The target is a DUF4440 domain-containing protein from Halioglobus sp., and the sequence here may be just one domain of it. Its site is a surface of beta strands and adjoining loops, where hydrophobic side chains lie among polar and charged ones.

The target sequence: MDQSHHKVLESQERELVSPDSRKNRSRIAELLADNFEEYGSSGKVFRKSDVLASLGSSVNYSLTDFSFRDIAKGITLVKYRSQTEGQVALRSSIWVQSEGNWRLLHHQATVVPHAT

We start from this 71-residue minibinder: MSEEILYEIERERHKRTLRSIFRALSRYQPSGYGSILEIADELTPDELEELIEYFREQLELLEEFEEEENQ

Predicted starting complex, target first:
């Protein structure tokens, strides 16, 4: 229909945080670029190995307000809002496509001050 | 000046802008941004402009939230 890869990317963002999907280490590894980096609000930098080491713990996220910007062929920015118990964060991701597969290259979470 | 030379000059200017934004961002989220710089090497000036806007928006957001935290 319209931007079918945008629906794929939204689905993959939800896979990365879903407790059920995180049980499949091999699939989560497929979704991450080898040089993936994530920047969190605490100043911690997470790499692919850190994500894979953390799959045993999960948090229930509500993800809303997805938007997409195709910045180059095979490079798409995804922005969205996440809600957990007591925390709202604005999130953005850079996805890159290789051999037909989209892999997450970069993710940033910025906690909104004083939001519940 | 040839079109190819002007193109590369513009690309290099945009890459310098991006690195400057990353230096400012590292105050909040310390990292070398190496993975982003790798994809930037293959981008056109227009594509680099999109990437610059993305990170400039993130810097502005972090600066805005810092002000709110310090109220």
């Amino acid at each position: 229909m319209d931007q079918s890869h945008h629906k794929v990317l939204e689905s993959q963002e939800r896979e990365l945080v879903s407790p059920d999907s995180r049980k499949n280490r091999s699939r989560i590894a497929e979704l991450l670029a080898d040089n993936f980096e994530e920047y969190g609000s605490s100043g911690k930098v997470f790499r692919k190995s850190d994500v894979l080491a953390s799959l045993g713990s999960s948090v229930n996220y509500s993800l809303t307000d997805f938007s997409f910007r195709d910045i180059a062929k095979g490079i798409t920015l995804v922005k969205y809002r996440s809600q957990t118990e007591g925390q709202v964060a604005l999130r953005s991701s850079i996805w890159v496509q290789s051999e037909g597969n989209w892999r997450l290259l970069h993710h940033q979470a910025t906690v909104v001050p004083h939001a519940t | 000046m040839s079109e190819e030379i002007l193109y590369e000059i513009e690309r290099e200017r945009h890459k310098r802008t991006l690195r400057s934004i990353f230096r400012a961002l590292s105050r909040y989220q310390p990292s070398g941004y190496g993975s982003i710089l790798e994809i930037a090497d293959e981008l056109t000036p227009d594509e680099l402009e999109e990437l610059i806007e993305y990170f400039r928006e993130q810097l502005e957001l972090l600066e805005e939230f810092e002000e709110e935290e310090n109220q």

Every structure and every effect on binding here is computed, and none is measured. The binder meets the site with a loop and its second and third helices. Each design adds mutations to the template, the best design so far, and is compared with it.

Isoleucine 36 to threonine, isoleucine 39 to asparagine and glutamate 50 to lysine together yield a much looser predicted binder. No reliable pose emerges. In the template, both isoleucines rest against the target's Leu105, and the glutamate pairs with its Arg69. Lost hydrophobic contact, the lost charge pair or both could be responsible.

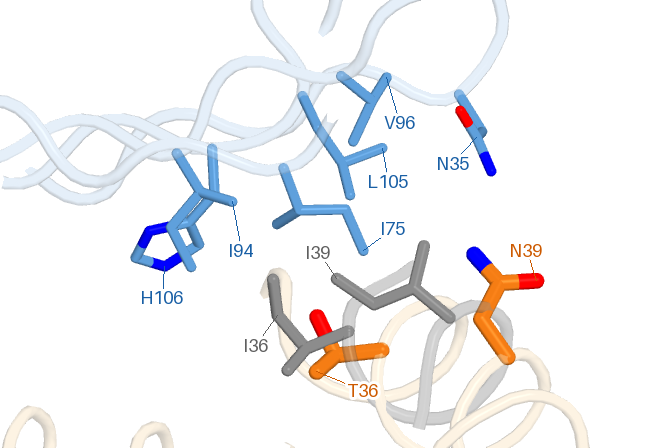
Isoleucine 36 to threonine and isoleucine 39 to asparagine, overlaid on the template's pose near target Ile94, Leu105 and His106, with old side chains gray, new ones orange and target residues blue. These views use one predicted model apiece and draw its polar contacts as dashes; the text follows the consensus of the predictions, so the two can differ.

Serine 35 to isoleucine may render the binder far less potent at binding, by prediction. The isoleucine still reaches the target's Leu105 but leaves its Asn35, and the binder's Ser31 and Glu38 lose hydrogen bonds to the target. A branched side chain probably fits poorly here and unsettles its neighbors.

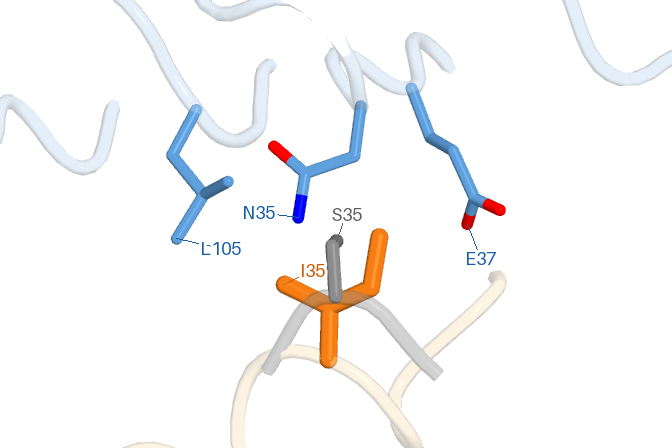
Serine 35 to isoleucine, beside target Asn35, Glu37 and Leu105.

With tyrosine 28 to leucine, tyrosine 54 to phenylalanine and glutamate 69 to arginine, the modelled interaction is greatly weakened. The binder's Tyr54 had lain across the target's Leu77, Lys79 and Ile94 and hydrogen-bonded to its Ser92. Phenylalanine cannot make that bond, but with three mutations and no trustworthy pose, the cause stays open.

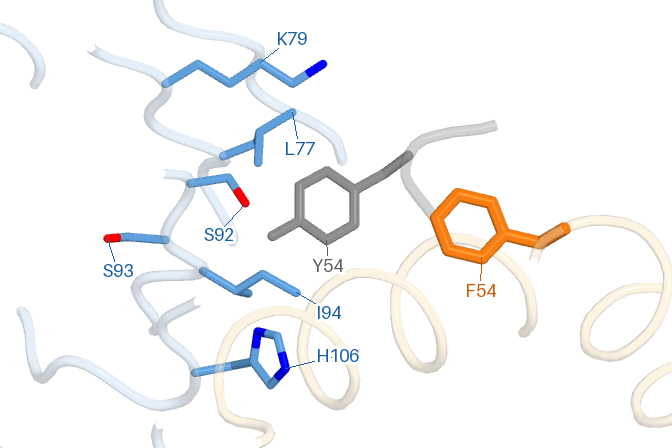
Tyrosine 54 to phenylalanine, overlaid on the template's pose near target Leu77, Lys79, Ser92 and Ile94.

Leucine 61 to serine gives a predicted affinity that is severely compromised. The leucine sits against the target's Leu90 and Thr110, whereas serine holds no lasting contact, and interactions shift elsewhere too. This suggests that helix 3 needs a sizeable nonpolar side chain here.

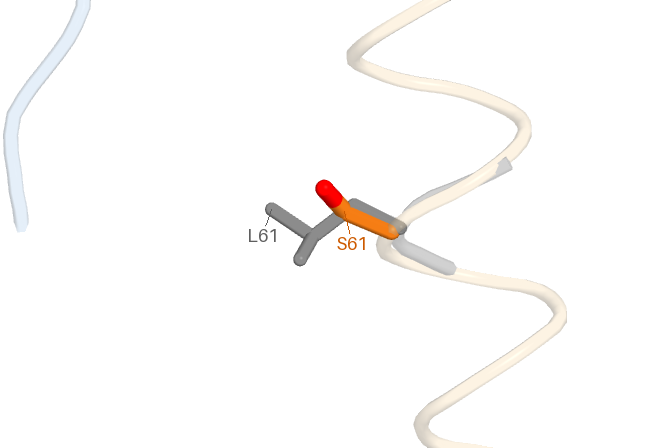
Leucine 61 to serine, with the old binder overlaid on the new pose and no target residue close enough to draw.

Next come glycine 32 to proline, glycine 34 to lysine and leucine 62 to valine. The binder's predicted grip is tightened. The backbone of its Lys34 now hydrogen-bonds to the target's Glu37, while valine only grazes the target's Thr110, where leucine had rested. The target's Tyr39 trades the binder's Ser31 and Tyr33 for Tyr28 and Pro30. Replacing two flexible glycines may steady the loop, though no mutation is tested alone. This becomes the template.

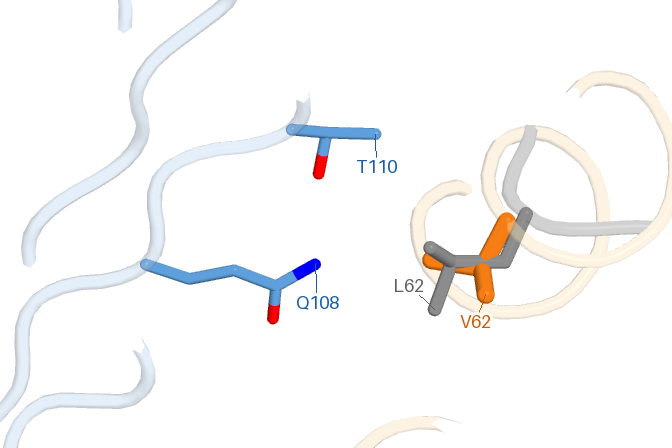
Leucine 62 to valine, beside target Gln108 and Thr110.

Isoleucine 36 to lysine, glutamate 57 to glutamine and phenylalanine 65 to proline yield a far looser predicted binder, with no dependable pose. Each mutation carries a risk. The first puts a charge where isoleucine met the target's Ile94 and His106, and the second gives up salt bridges to its Arg69 and Lys79. The third swaps a broadly contacting ring for a helix breaker.

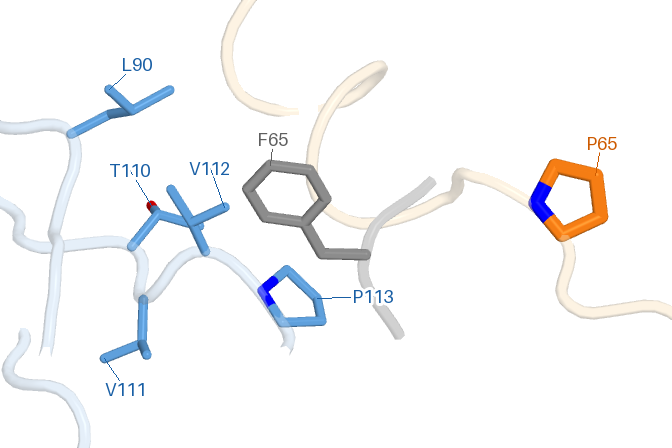
Phenylalanine 65 to proline, overlaid on the template's pose near target Leu90 and Thr110 through Pro113.

Glutamine 29 to phenylalanine, leucine 51 to lysine and glutamine 58 to serine are expected to make binding far less potent. Both glutamines had met the target's Gln108, the first through a hydrogen bond, and the leucine had touched its Ile71. The model cannot place this binder convincingly, and we cannot apportion the loss.

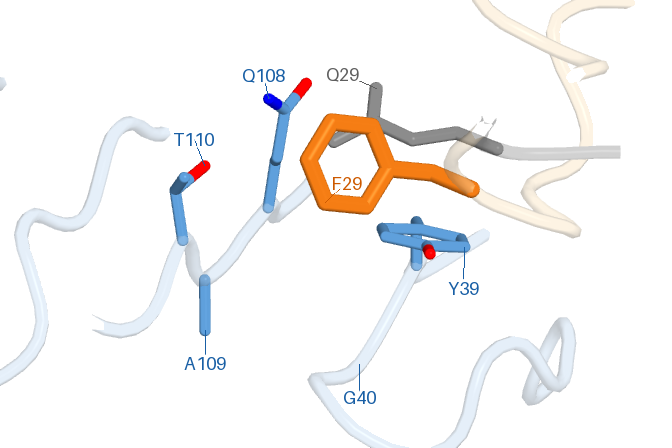
Glutamine 29 to phenylalanine, overlaid on the template's pose near target Tyr39, Gln108 and Thr110.

In the isoleucine 39 to leucine variant, the predicted interaction is strengthened. Isoleucine engages only the target's Leu105, while leucine also reaches its Ile75 and Val96. The two side chains are the same size, so moving the branch outward probably suits the shape of this hydrophobic patch. The binder's Gln29 and Ser35 gain hydrogen bonds as well, and we carry this design forward as the template.

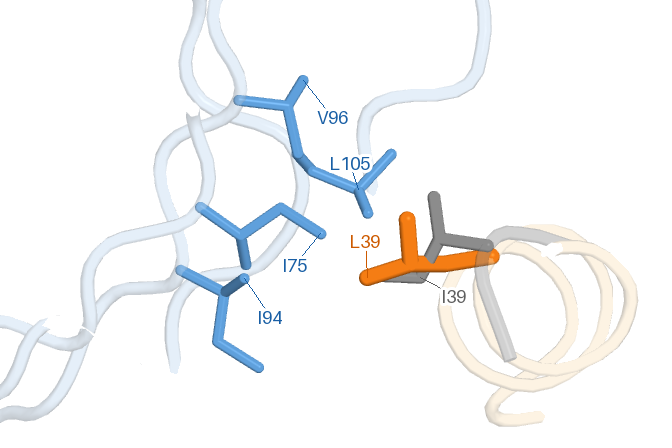
Isoleucine 39 to leucine, among target Ile75, Val96 and Leu105.

Introducing glutamine 29 to leucine, glutamate 38 to aspartate and phenylalanine 65 to leucine badly compromises computed affinity. Binder position 29 loses its hydrogen bonds to the target's Gln108, Ala109 and Thr110. The shorter aspartate no longer reaches the target's Asn35, and the leucine at 65 gives up the target's Leu90, Val111 and Val112. All three losses may contribute.

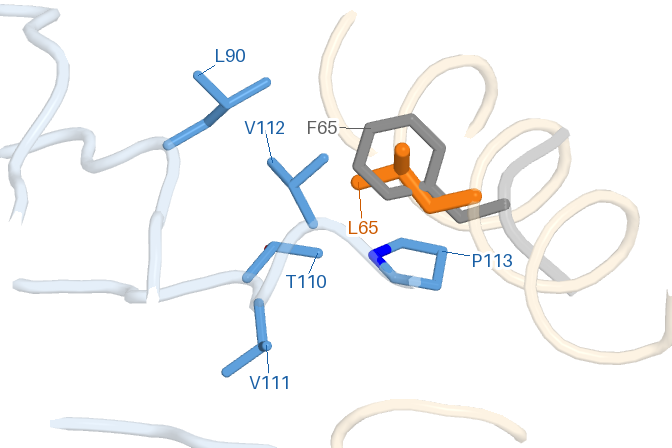
Phenylalanine 65 to leucine, near target Leu90 and Thr110 through Pro113.

The binder is altered by serine 31 to glycine, glutamate 68 to methionine and glutamate 69 to alanine. Its predicted grip stays about the same. Glycine, like serine, only brushes the target, and both methionine and alanine lie against the target's Pro113. These peripheral positions seem tolerant, and we keep the existing template.

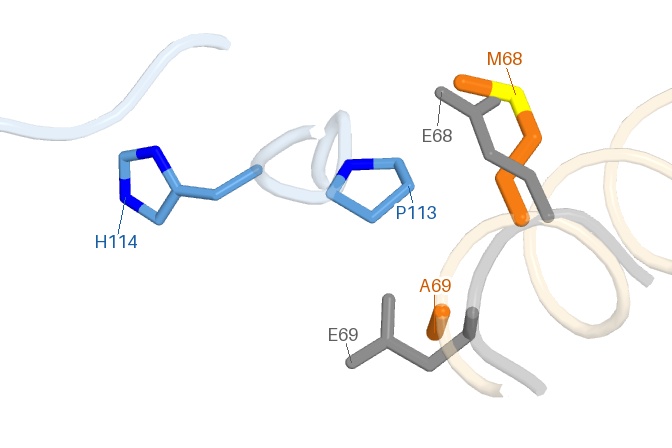
Glutamate 68 to methionine and glutamate 69 to alanine, beside target Pro113 and His114.

Serine 35 to histidine, glutamate 47 to lysine and valine 62 to leucine yield a much looser binder in the model. Histidine finds a hydrogen bond to the target's His106 but forfeits serine's bonds to its Glu37. Lysine shifts the contact from the target's Ala72 to Ile71, and position 62 remains marginal. Crowding at binder position 35 is a plausible contributor.

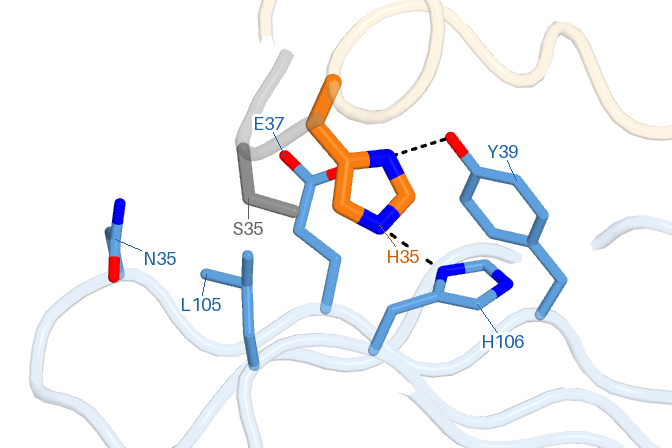
Serine 35 to histidine, near target Asn35, Glu37, Leu105 and His106.

Leucine 51 to methionine, glutamate 53 to histidine and phenylalanine 65 to methionine may leave the binder less potent, the prediction says. The first two positions keep their contacts. Methionine at 65, however, misses the target's Leu90 and Val111, just as leucine did, which suggests that a broad ring covers this surface better.

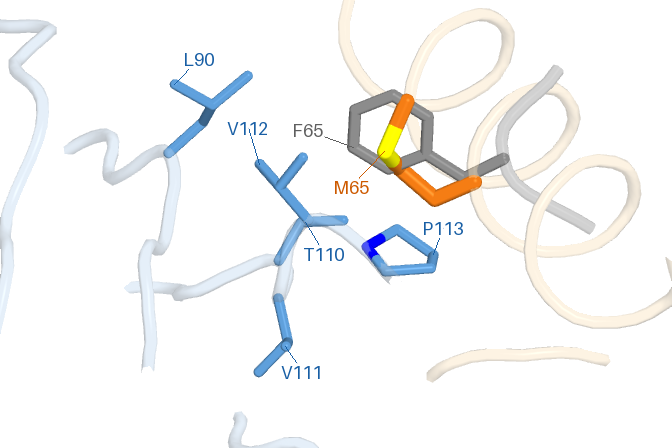
Phenylalanine 65 to methionine, near target Leu90 and Thr110 through Pro113.

With leucine 39 to valine, glutamate 47 to valine and glutamate 50 to glutamine, the computed interaction is greatly weakened, and no credible pose remains. Valine at 39 may be too short to span the target's Ile75, Val96 and Leu105. But the other mutations alter contacts with its Ala72 and Arg69, so that is only one possibility.

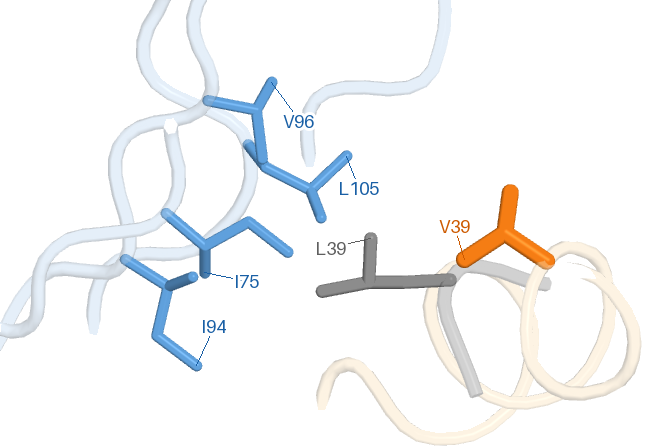
Leucine 39 to valine, overlaid on the template's pose near target Ile75, Val96 and Leu105.

Proline 32 to aspartate, serine 35 to alanine and glutamate 68 to methionine give a sharply reduced predicted affinity. Aspartate brings a negative charge close to the target's Glu37, while alanine loses serine's hydrogen bonds to that same residue. The methionine appeared earlier in a neutral design, so suspicion falls on the other two.

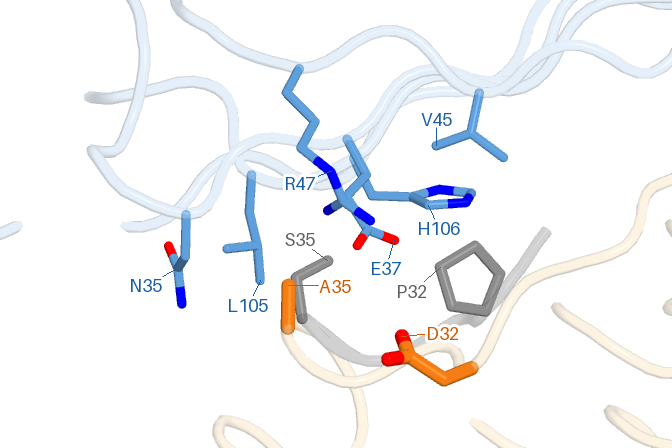
Serine 35 to alanine and proline 32 to aspartate, near target Asn35, Glu37 and Val45.

Now take serine 35 to arginine, glutamine 58 to aspartate and glutamate 68 to alanine. The modelled grip is greatly loosened. Arginine forms a salt bridge with the target's Glu37 but also approaches its positive Arg47. Aspartate leaves the target's Gln108 and Thr110 for its Lys79 and Ser92, and alanine makes no stable contact. The new charge pairs apparently do not make up for the fit that is lost.

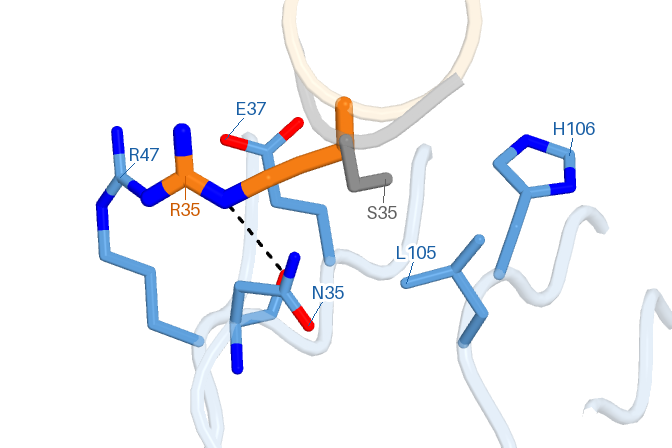
Serine 35 to arginine, near target Asn35, Glu37 and Arg47.

Glutamine 29 to leucine, on its own, yields a far looser predicted binder. Leucine still touches the target's Gln108 but cannot reproduce the hydrogen bonds to Gln108, Thr110 and the Ala109 backbone. The binder's Lys34 and Ser35 also lose their backbone bonds to the target's Glu37. The glutamine's amide therefore seems to anchor this whole stretch.

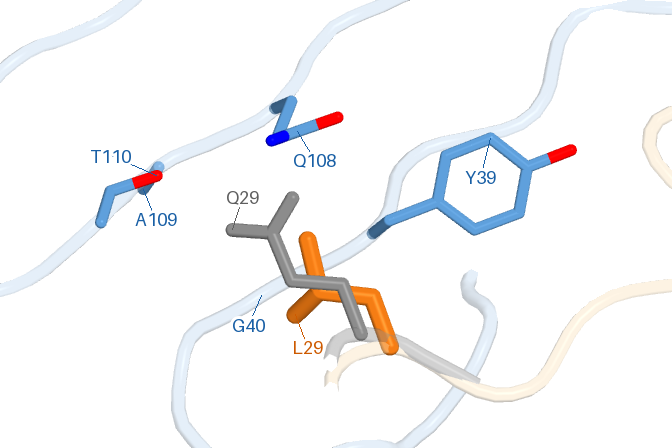
Glutamine 29 to leucine, near target Tyr39, Gln108, Ala109 and Thr110.

Leucine 43 to isoleucine is predicted to make binding less potent. Either side chain only skims the target's Ile75, so direct contact explains little. The binder's Leu39 does lose touch with the target's Val96, hinting at an indirect effect.

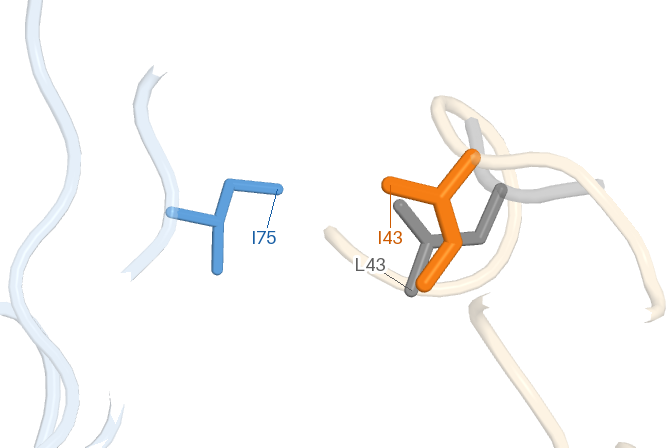
Leucine 43 to isoleucine, beside target Ile75.

In the design with glutamate 50 to arginine, tyrosine 54 to histidine and glutamate 69 to alanine, the predicted interaction is strengthened. Arginine gives up the salt bridge to the target's Arg69, yet lies along that residue and hydrogen-bonds to the target's Ile71 backbone. Histidine keeps only the target's Leu77, and alanine grazes its Pro113 and His114. The backbone of the binder's Glu68 gains a bond to that His114.

The new backbone bonds may help, though we cannot credit any one mutation. Neither the old salt bridge nor the tyrosine's bond to the target's Ser92 appears indispensable. This becomes the template.

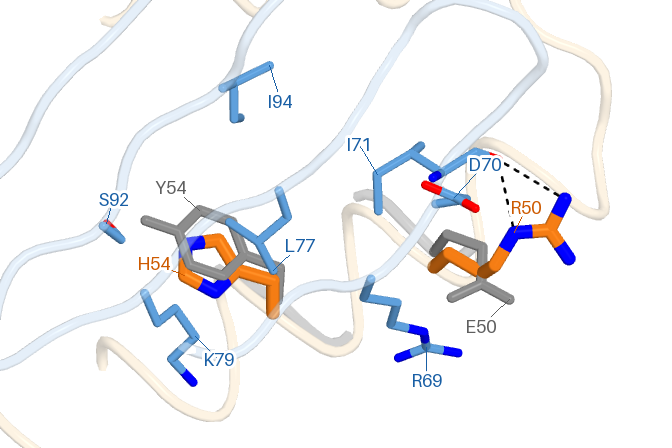
Tyrosine 54 to histidine and glutamate 50 to arginine, near target Arg69, Ile71, Leu77 and Ser92.

With glutamate 3 to threonine, glutamate 63 to lysine and glutamate 68 to methionine, predicted affinity is roughly conserved. Binder positions 3 and 63 stay clear of the target before and after. Position 68 keeps its contact with the target's Pro113 but loses the bond to His114, so that bond may matter little. The template stands.

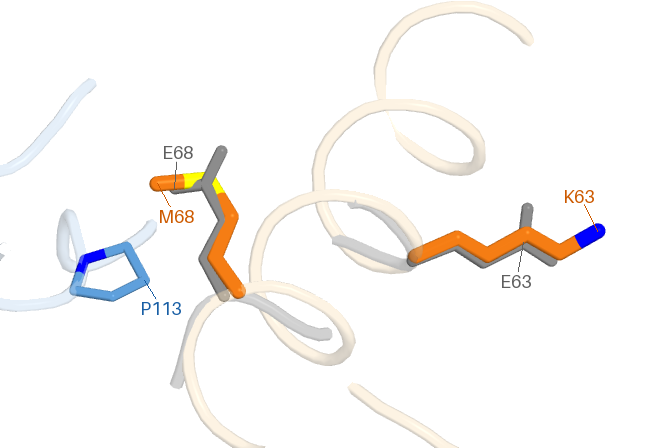
Glutamate 68 to methionine and glutamate 63 to lysine, with target Pro113.

The best design overall thus carries Pro32, Lys34, Leu39, Arg50, His54, Val62 and Ala69. Its predicted binding is far better than at the start, and its interface is modelled with confidence.

Here is its sequence: MSEEILYEIERERHKRTLRSIFRALSRYQPSPYKSILELADELTPDELERLIEHFREQLELVEEFEEEANQ

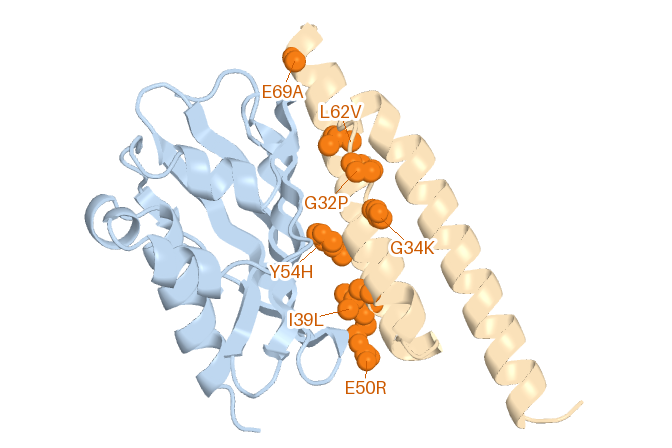
The final complex, with the target pale blue, the binder pale orange and side chains that differ from the start as orange spheres.

So what does this target want? Single mutations give the clearest evidence. The predictions favor glutamine at binder position 29, bonding to the target's Gln108, Ala109 and Thr110, and a small serine at 35, beside its Asn35 and Glu37. They favor leucine at 39 for the target's Ile75, Val96 and Leu105, leucine at 61 for its Leu90 and Thr110, and leucine over isoleucine at 43.

Combined mutations give softer support for phenylalanine at 65, spread over the target's Leu90 and Thr110 through Pro113, and for a hydrophobic residue at 36. Proline 32, lysine 34 and valine 62 are favored as one set, and arginine 50, histidine 54 and alanine 69 as another. Binder positions 3, 31, 63 and 68 appear to allow some freedom.

The predictions argue against bulk at 35, a nonpolar replacement at 29, a small polar residue at 61 and, more tentatively, a negative charge near the target's Glu37. Overall, they favor well-fitted hydrophobic side chains, supported by hydrogen bonds from the binder's loop and the start of helix 2.